A phenylalanine on a surface loop is the most distinctive feature of this site, offering an aromatic ring to the binder amid arginines, tyrosines and acidic side chains. It belongs to the target, a glycerol-3-phosphate responsive antiterminator from Bacillota.

Target sequence: MFDDGKFHVIPAVRSLKFFAEALRTEEEWILTSNCAHIGNLQSLSHKCHDANKKIIVNHEIVGGLGVDKTAFEFLKKMYHVDCVMGVHNIRLGMVKNEGMKTIQRITLSDSFALEQAAKSLQISKADAIELRPAYYAAEFLDYFKKIKDCCYIAGGFIDSIDTVDIMYRAGFNGITTSNEKLWNYQIR

Starting minibinder, 67 residues: MDYEPDDREVAEYLAFLRHLKRRYRRDPSPKHRKRLERIYRRLIRAFRVRGDDKSVADLQKELRKVQ

Here is the predicted structure of the unmutated complex.
Amino acid sequence: MFDDGKFHVIPAVRSLKFFAEALRTEEEWILTSNCAHIGNLQSLSHKCHDANKKIIVNHEIVGGLGVDKTAFEFLKKMYHVDCVMGVHNIRLGMVKNEGMKTIQRITLSDSFALEQAAKSLQISKADAIELRPAYYAAEFLDYFKKIKDCCYIAGGFIDSIDTVDIMYRAGFNGITTSNEKLWNYQIR
Amino acid sequence: MDYEPDDREVAEYLAFLRHLKRRYRRDPSPKHRKRLERIYRRLIRAFRVRGDDKSVADLQKELRKVQ
Repeated sequence: MFDDGKFHVIPAVRSLKFFAEALRTEEEWILTSNCAHIGNLQSLSHKCHDANKKIIVNHEIVGGLGVDKTAFEFLKKMYHVDCVMGVHNIRLGMVKNEGMKTIQRITLSDSFALEQAAKSLQISKADAIELRPAYYAAEFLDYFKKIKDCCYIAGGFIDSIDTVDIMYRAGFNGITTSNEKLWNYQIR
Repeated sequence: MDYEPDDREVAEYLAFLRHLKRRYRRDPSPKHRKRLERIYRRLIRAFRVRGDDKSVADLQKELRKVQ
């Protein structure tokens, strides 16, 4: 994932009122954050695919969705989700077994979290990693890439073009952002 | 302009603020001070957008103590 030589500015849609705007960007991936639940996910997925987009779901915040094998089967077979984001390697392993791409989300809160992230990455089979918060993550990107050599994206409070540029120069393959004013920004 | 971070983003930035405060205490360089000030200002803006005047006031007070 994200290994196509492009820098990805991934729309993270928190409200359905911005979903149409996300569909009109040049980015191929759309992250449904807080706006998805079991009642609307089939429609959201269909709209993404009709627009030649791929849908990423954070399974932990889909309203009404469980965390068992059946829930992950629904994500693949009923909802046609392309990629699943989450924090737990075991659950992401079940998702991957259903034939979906996976993004492991890692939040860096302190030095203990850094140690746990390093241990988690040693065993991670995720297709890509999202590191949060973006400013802090940029300081450790090279260290983490030595542990797991894959594509990395940054997230968390990315609210300006300058921050996007910093993430690009740090070596991230992309970002997630809920700030719709950034969705059409092109890296120079 | 009026980007409103969610509760998770705020919590993540507060944790980052605690990290920056510890680093500045150990090494009060101008570089570390400027980064700390930047994060304070971002959090103040976030709480102002939320209408949380108490948090704004508390963070502004802390920011004024940074050298």

All structures and changes in binding described here are computed predictions, and none is confirmed by measurement.

That phenylalanine is target F157, which the binder approaches with its N-terminal loop and first two helices. Each design alters the best one so far, called the working design, and is compared with it. Replacement positions always refer to the binder.

## Design 1: positions 16 and 23

Problem: In helix 1, binder F16 rests on target Y136, while binder R23 has no steady partner. What follows from F to M at position 16 and R to N at position 23?

Solution: The pair underperforms in silico and is dropped. No reliable pose emerges. Flexible methionine may substitute poorly for a flat ring, though either replacement could be responsible.

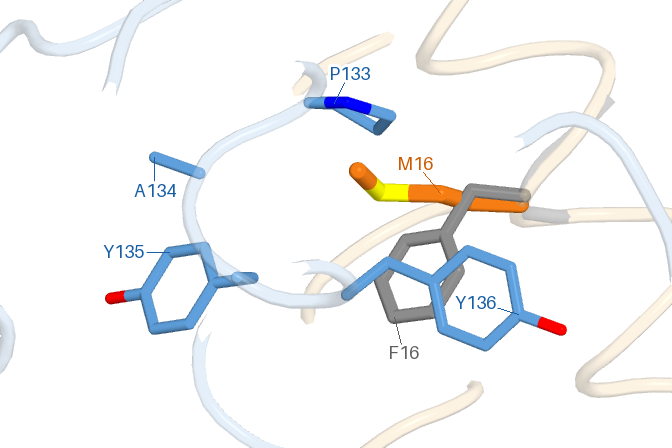
F to M at position 16, laid onto the earlier pose, with the old side chain gray, the new one orange and target residues P133, A134, Y135 and Y136 blue. Only one of the repeated predictions is pictured each time, with dashes for its possible hydrogen bonds; a bond that most other predictions lack is treated as absent in the text.

## Design 2: positions 8 and 38

Problem: Binder R8 in helix 1 lies near the like charge of target R105, and binder R38 in helix 2 grazes target Y135. How do R to E at position 8 and R to H at position 38 fare?

Solution: The change is computed to be favorable, and both replacements enter the working design. E8 forms a salt bridge with R105, and H38 packs against Y135. Turning repulsion into attraction plausibly helps, but the two effects are not separated.

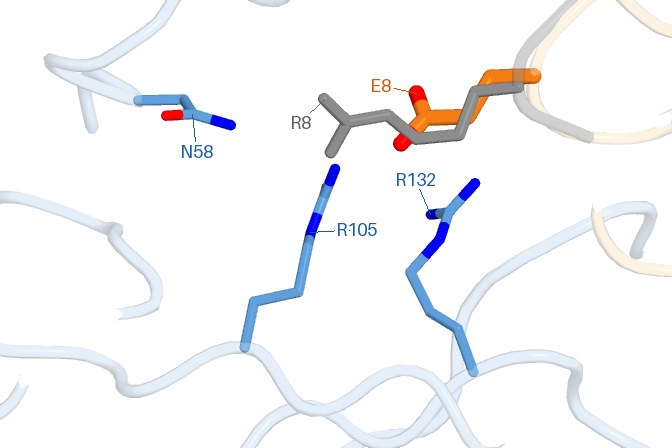
R to E at position 8, with target N58, R105 and R132.

## Design 3: positions 13 and 35

Problem: Binder Y13 in helix 1 lies against target P133 and F157, while binder R35 in helix 2 now only brushes target Y135, Y136 and E139. What about Y to M at position 13 with R to K at position 35?

Solution: This is a far better predicted binder and becomes the working design. M13 keeps the old contacts and adds Y135, while K35 remains peripheral. Binder I39 also reaches Y135, though binder Y3 loses some packing. Pliable methionine may fit this hydrophobic patch better than rigid tyrosine, although neither replacement is tested alone.

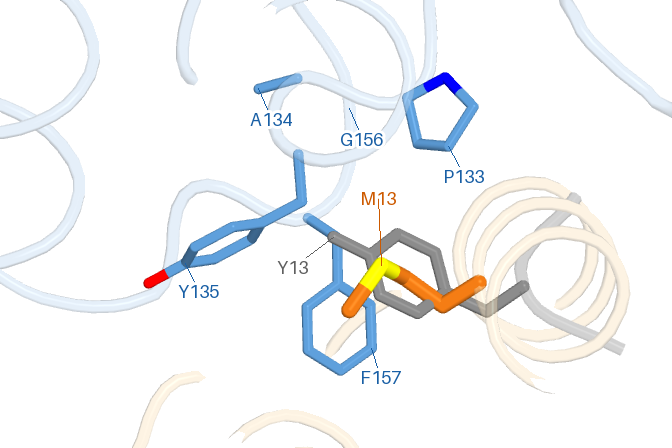
Y to M at position 13, with target P133, Y135 and F157.

## Design 4: position 42

Problem: From helix 2, binder R42 hydrogen-bonds to target Y135 and S160 and forms a salt bridge with target D159. What does R to N at position 42 do?

Solution: It is predicted to diminish binding and is not kept. N42 only skims target Y135 and F157. Binder R45 takes up a salt bridge with D159, but that apparently cannot make up for the reach and charge lost at position 42.

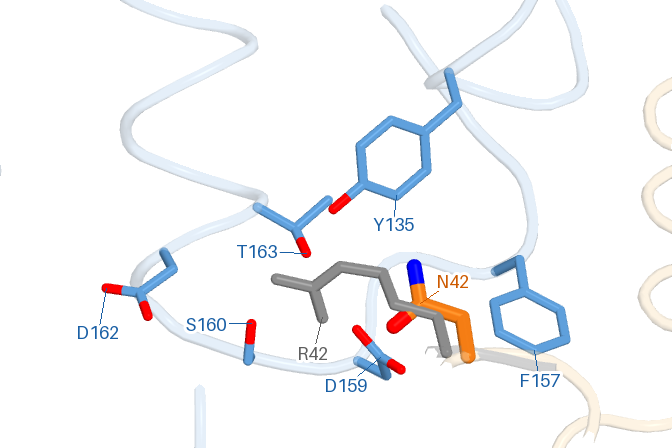
R to N at position 42, with target Y135, D159 and S160.

## Design 5: positions 5 and 16

Problem: Binder P5, in the N-terminal loop, touches target F157, and binder F16 now lies against target Y135, Y136 and E139. What comes of P to V at position 5 and F to E at position 16?

Solution: The result is computed to be strongly unfavorable, with no dependable pose, and is discarded. Glutamate would put a negative charge near E139, and valine may loosen a loop that proline stiffens. Either could contribute.

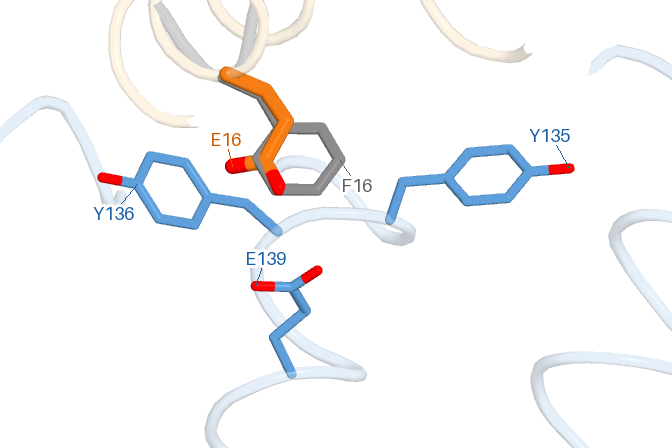
F to E at position 16, laid onto the earlier pose, with target Y135, Y136 and E139.

## Design 6: position 16

Problem: Binder F16 still meets target Y135, Y136 and E139. What happens with F to A at position 16 alone?

Solution: The design underperforms badly in silico, so F16 stays. Alanine makes no lasting contact, binder M13 loses target P133 and Y135, and binder H38 loses a hydrogen bond to Y135. The ring seems to support its neighbors' packing as well as its own.

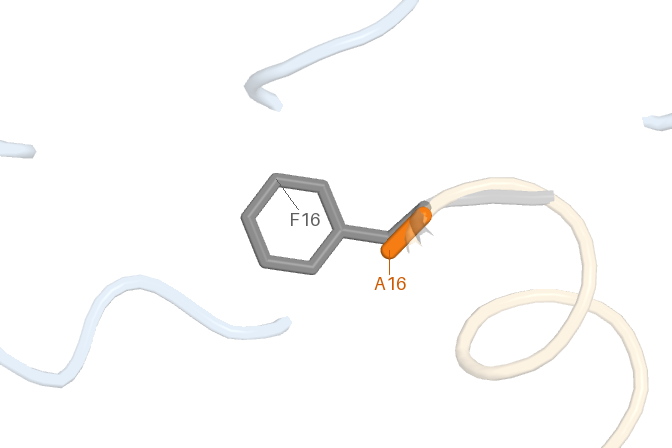
F to A at position 16, with the old binder laid onto the new pose and no target residue close enough to draw.

## Design 7: positions 3 and 42

Problem: Binder Y3, in the loop, hydrogen-bonds to target R14 and touches target D159 and N179, while binder R42 pairs with D159. How does Y to F at position 3 fare with R to D at position 42?

Solution: The combination is a much poorer predicted binder and is set aside. F3 still packs but loses the hydrogen bond. D42 touches target F157, giving up arginine's salt bridge and hydrogen bonds. An acid near D159 is a likely liability, though the missing hydroxyl may also matter.

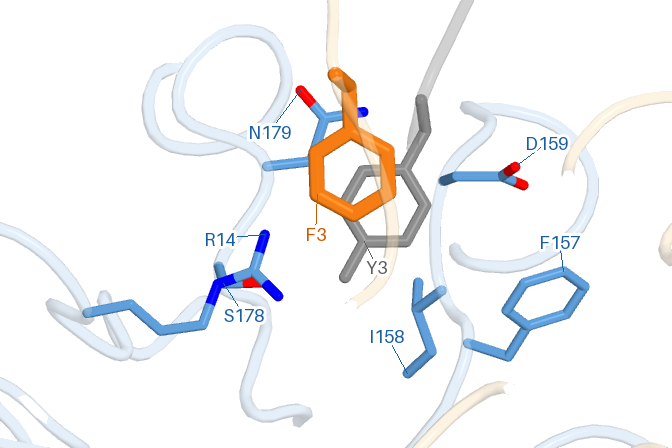
Y to F at position 3, with target R14, D159, S178 and N179.

## Design 8: position 1

Problem: At the binder's tip, M1 rests against target K181. What is the effect of M to L at position 1?

Solution: Predicted binding is essentially unchanged, and the working design retains methionine. L1 lightly touches target D159 and K181, suggesting that close packing here contributes little.

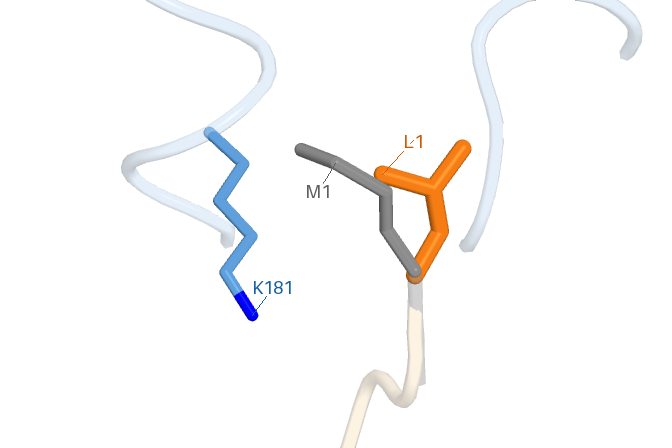
M to L at position 1, with target K181.

## Design 9: positions 19 and 46

Problem: Binder H19 in helix 1 contacts target Y136, and binder A46 in helix 2 contacts target F157. What follows from H to W at position 19 and A to G at position 46?

Solution: Together they are predicted to boost binding, and both are carried forward. W19 spreads across target Y136, E139 and F140, G46 hardly reaches F157, and binder K35 gains a salt bridge with E139. The broad indole ring is a plausible source of the gain, but it is not isolated.

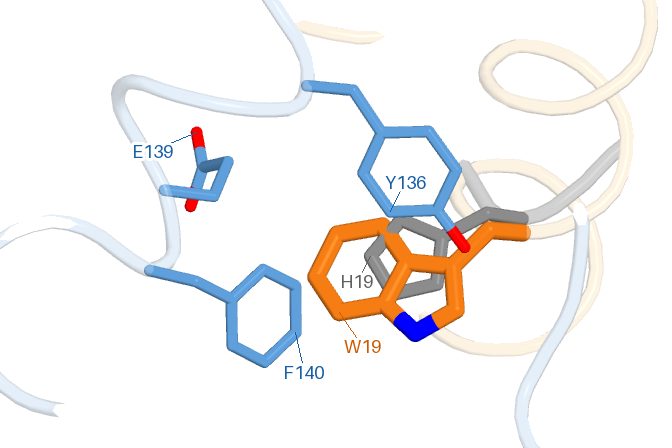
H to W at position 19, with target Y136, E139 and F140.

## Design 10: position 9

Problem: Binder E9 in helix 1 forms a salt bridge with target R14, packs against target G156 and F157, and hydrogen-bonds to the F157 backbone. What does E to Q at position 9 do?

Solution: It is computed to be highly unfavorable and is rejected. The model finds no convincing pose. Glutamine has nearly the same shape but no charge, which points to the carboxylate as the important feature.

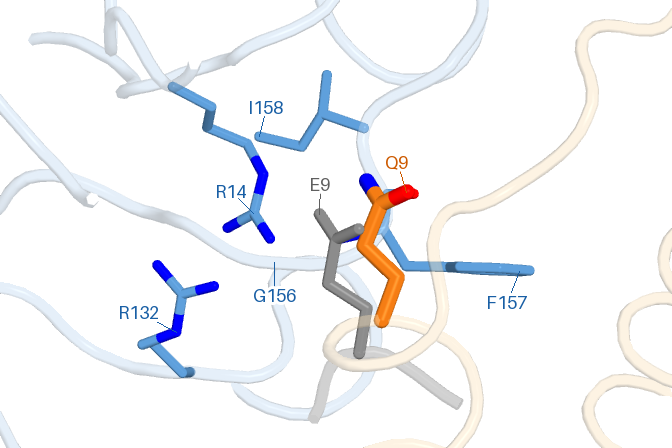
E to Q at position 9, with target R14, G156 and F157.

## Design 11: positions 9 and 12

Problem: A turn along from E9 and its bond to target R14, binder E12 pairs with target R132 and touches target T107 and P133. What about E to A at position 9 with E to D at position 12?

Solution: Predicted binding falls sharply, and both glutamates stay. A9 retains only F157, and D12 only P133, so both salt bridges vanish. Aspartate may be too short to reach R132, but losing E9 could explain the outcome by itself.

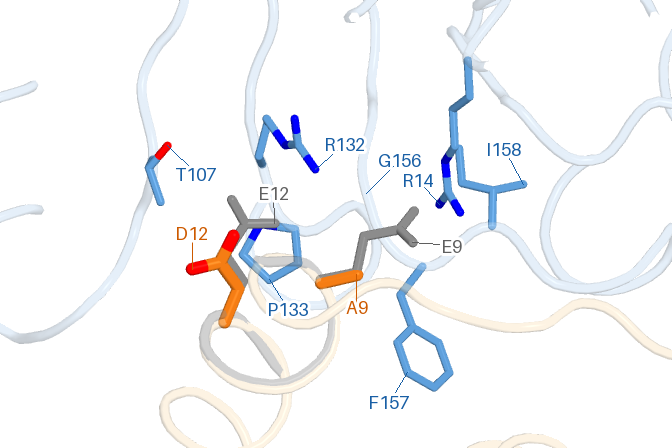
E to A at position 9 and E to D at position 12, with target R14, T107, R132, P133 and F157.

## Design 12: position 20

Problem: Binder L20, in helix 1, has no steady contact with the target. How does L to Q at position 20 fare?

Solution: It outperforms the working design in silico and takes its place. Q20 makes no steady contact either. Elsewhere, binder E8 gains salt bridges with target R105 and R132, while binder M13 and F16 lose target Y135. The binder may seat itself differently, but the contacts do not clearly explain the gain.

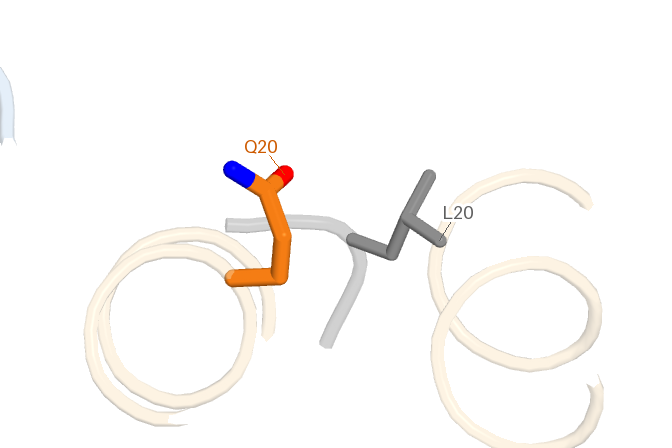
L to Q at position 20, with no target residue close enough to draw.

## Design 13: position 1

Problem: Binder M1 now lies against target K181 and L182. What happens with M to S at position 1?

Solution: The change is computed to be about neutral and is not adopted. S1 trades that packing for a hydrogen bond to the backbone of target D159. As with leucine, the result suggests a tolerant chain end.

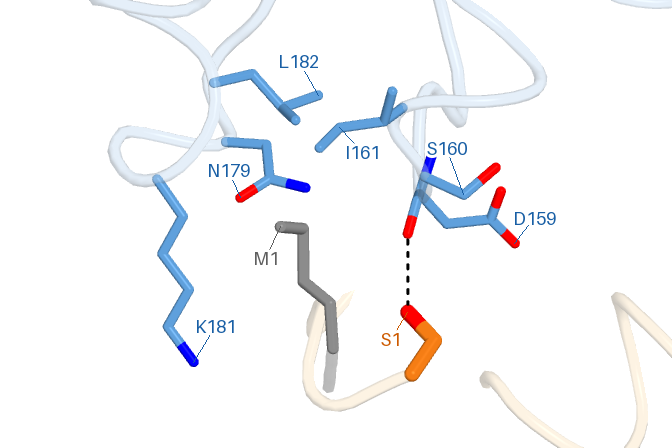
M to S at position 1, with target D159, K181 and L182.

## Design 14: position 23

Problem: Binder R23 in helix 1 now forms a salt bridge with target E139. What comes of R to Y at position 23?

Solution: The two perform about equally in silico, so arginine remains. Y23 finds no stable partner, while binder F16 picks up target F140. The bridge seems dispensable, perhaps because binder K35 also pairs with E139.

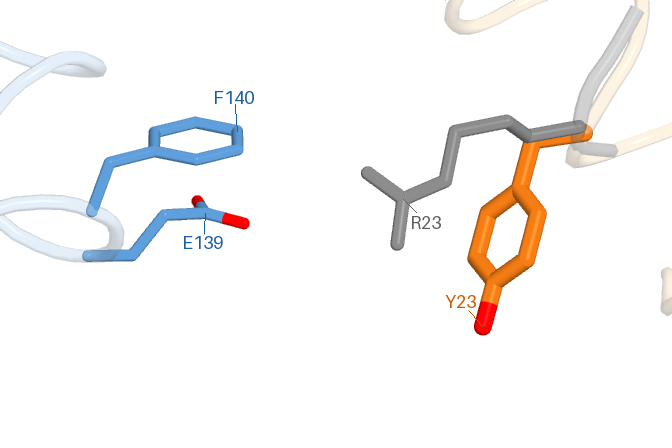
R to Y at position 23, with target E139 and F140.

## Design 15: positions 8 and 19

Problem: Binder E8 pairs with target R105 and R132, and binder W19 now nestles against target L108, S109, D110, S111, L114 and F140. What follows from E to D at position 8 and W to S at position 19?

Solution: This is a poorer predicted binder and goes no further. D8 has no steady partner, and S19 touches only D110. Both side chains probably fall short of their former partners, though their shares of the loss are unknown.

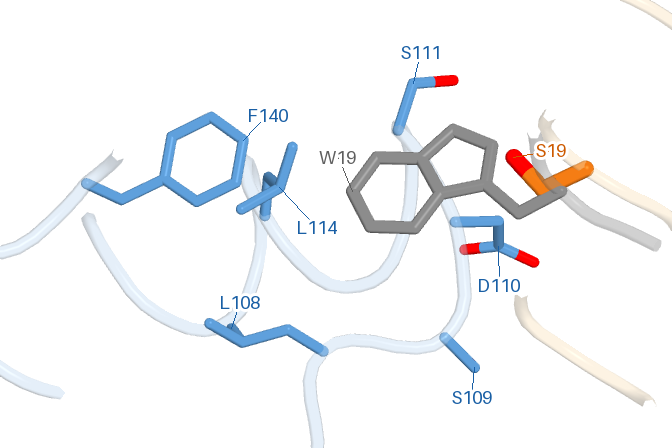
W to S at position 19, with target L108, S109, D110, S111, L114 and F140.

## Design 16: positions 6 and 9

Problem: Binder D6, in the loop, and binder E9 both form salt bridges with target R14. How do D to E at position 6 and E to Y at position 9 fare?

Solution: The pair is predicted to diminish binding greatly and is dropped. No trustworthy pose results. Tyrosine removes the charge at position 9, as glutamine and alanine do, so little can be inferred about E6.

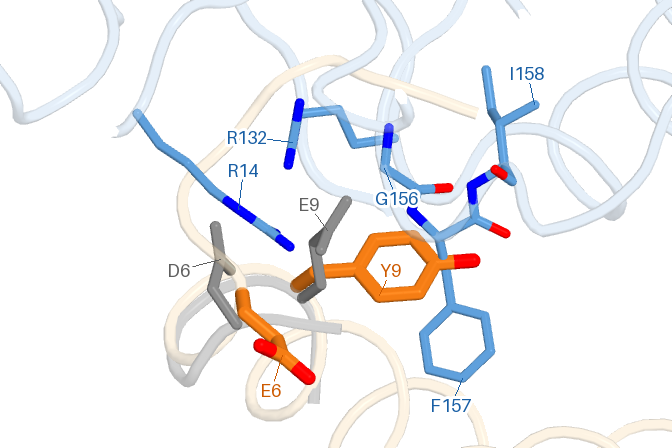
D to E at position 6 and E to Y at position 9, laid onto the earlier pose, with target R14, G156 and F157.

## Design 17: positions 42 and 43

Problem: Binder R42 now hydrogen-bonds to target Y136 and the F157 backbone while pairing with target D159. Its neighbor L43 grazes F157. What about R to Q at position 42 with L to R at position 43?

Solution: The design underperforms by a wide margin in silico and is not kept. Its pose is uncertain. An arginine one step along the helix points elsewhere and probably cannot stand in for R42, and losing leucine may also disturb the binder's own packing.

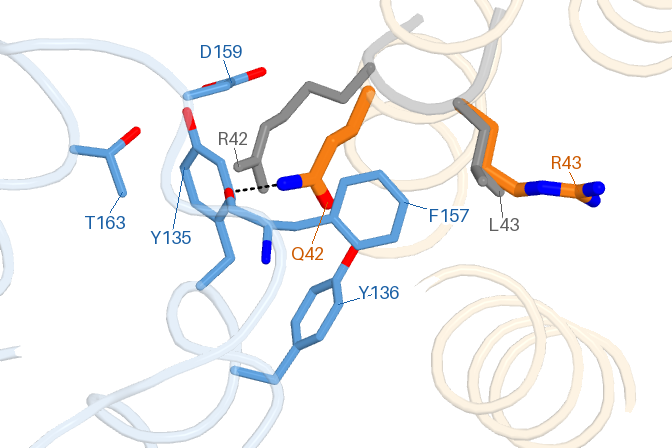
R to Q at position 42 and L to R at position 43, with target Y135, Y136, F157 and D159.

## Design 18: positions 16 and 35

Problem: Binder F16 packs against target P133 and Y136, and binder K35 pairs with target E139. What follows from F to I at position 16 and K to M at position 35?

Solution: The change is computed to be very unfavorable, leaving the working design as it is. I16 keeps both contacts and adds target S109, while M35 trades the salt bridge for target Y135 and Y136. Binder H38 and R42 lose their hydrogen bonds to Y136. Branched isoleucine may fit less well than a ring, but the lost charge could matter too.

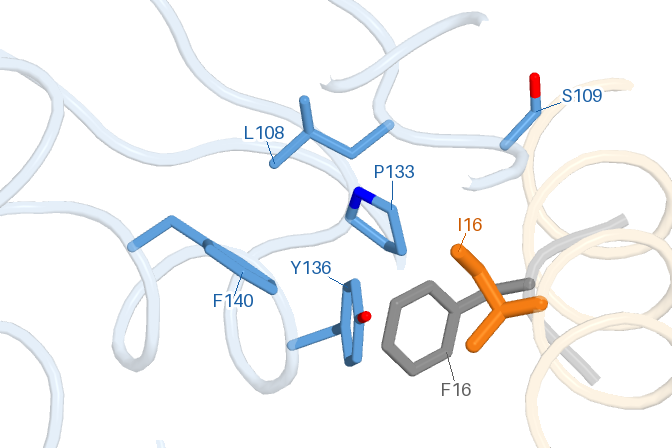
F to I at position 16, with target S109, P133 and Y136.

## What the target wants

The best overall is design 12, a far better predicted binder than the start, with a confidently modelled interface. It carries E8, M13, W19, Q20, K35, H38 and G46.

Final sequence: MDYEPDDEEVAEMLAFLRWQKRRYRRDPSPKHRKKLEHIYRRLIRGFRVRGDDKSVADLQKELRKVQ

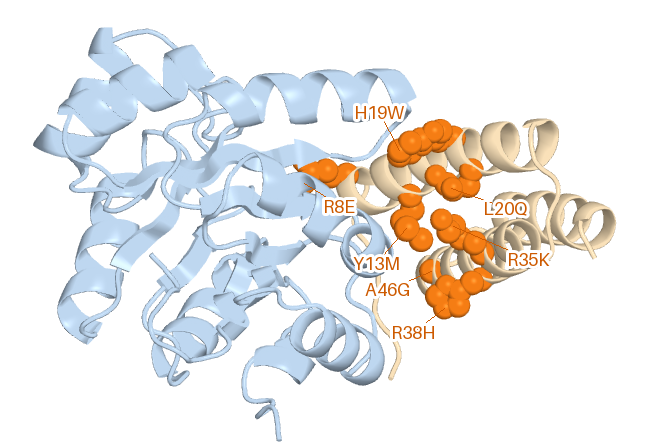
The whole final complex, with the target pale blue, the binder pale orange and side chains that differ from the start as orange spheres.

The predictions favor a hydrophobic center flanked by matched charges. The clearest evidence, from single replacements, supports glutamate at binder position 9 for target R14 and the F157 backbone, phenylalanine at 16 against target P133 and Y136, and arginine at 42 reaching target D159.

Combined replacements suggest glutamates at binder positions 8 and 12 for target R105 and R132, flexible methionine at 13 beside target F157, tryptophan at 19 near target L114 and F140, and histidine at 38 against the target's tyrosines. Glutamine at 20 is favored over leucine for unclear reasons, while positions 1 and 23 appear more forgiving.

The predictions argue against removing the charge at 9 or 42 or the ring at 16, and, less firmly, against shortening the glutamates or placing a positive charge opposite target R105.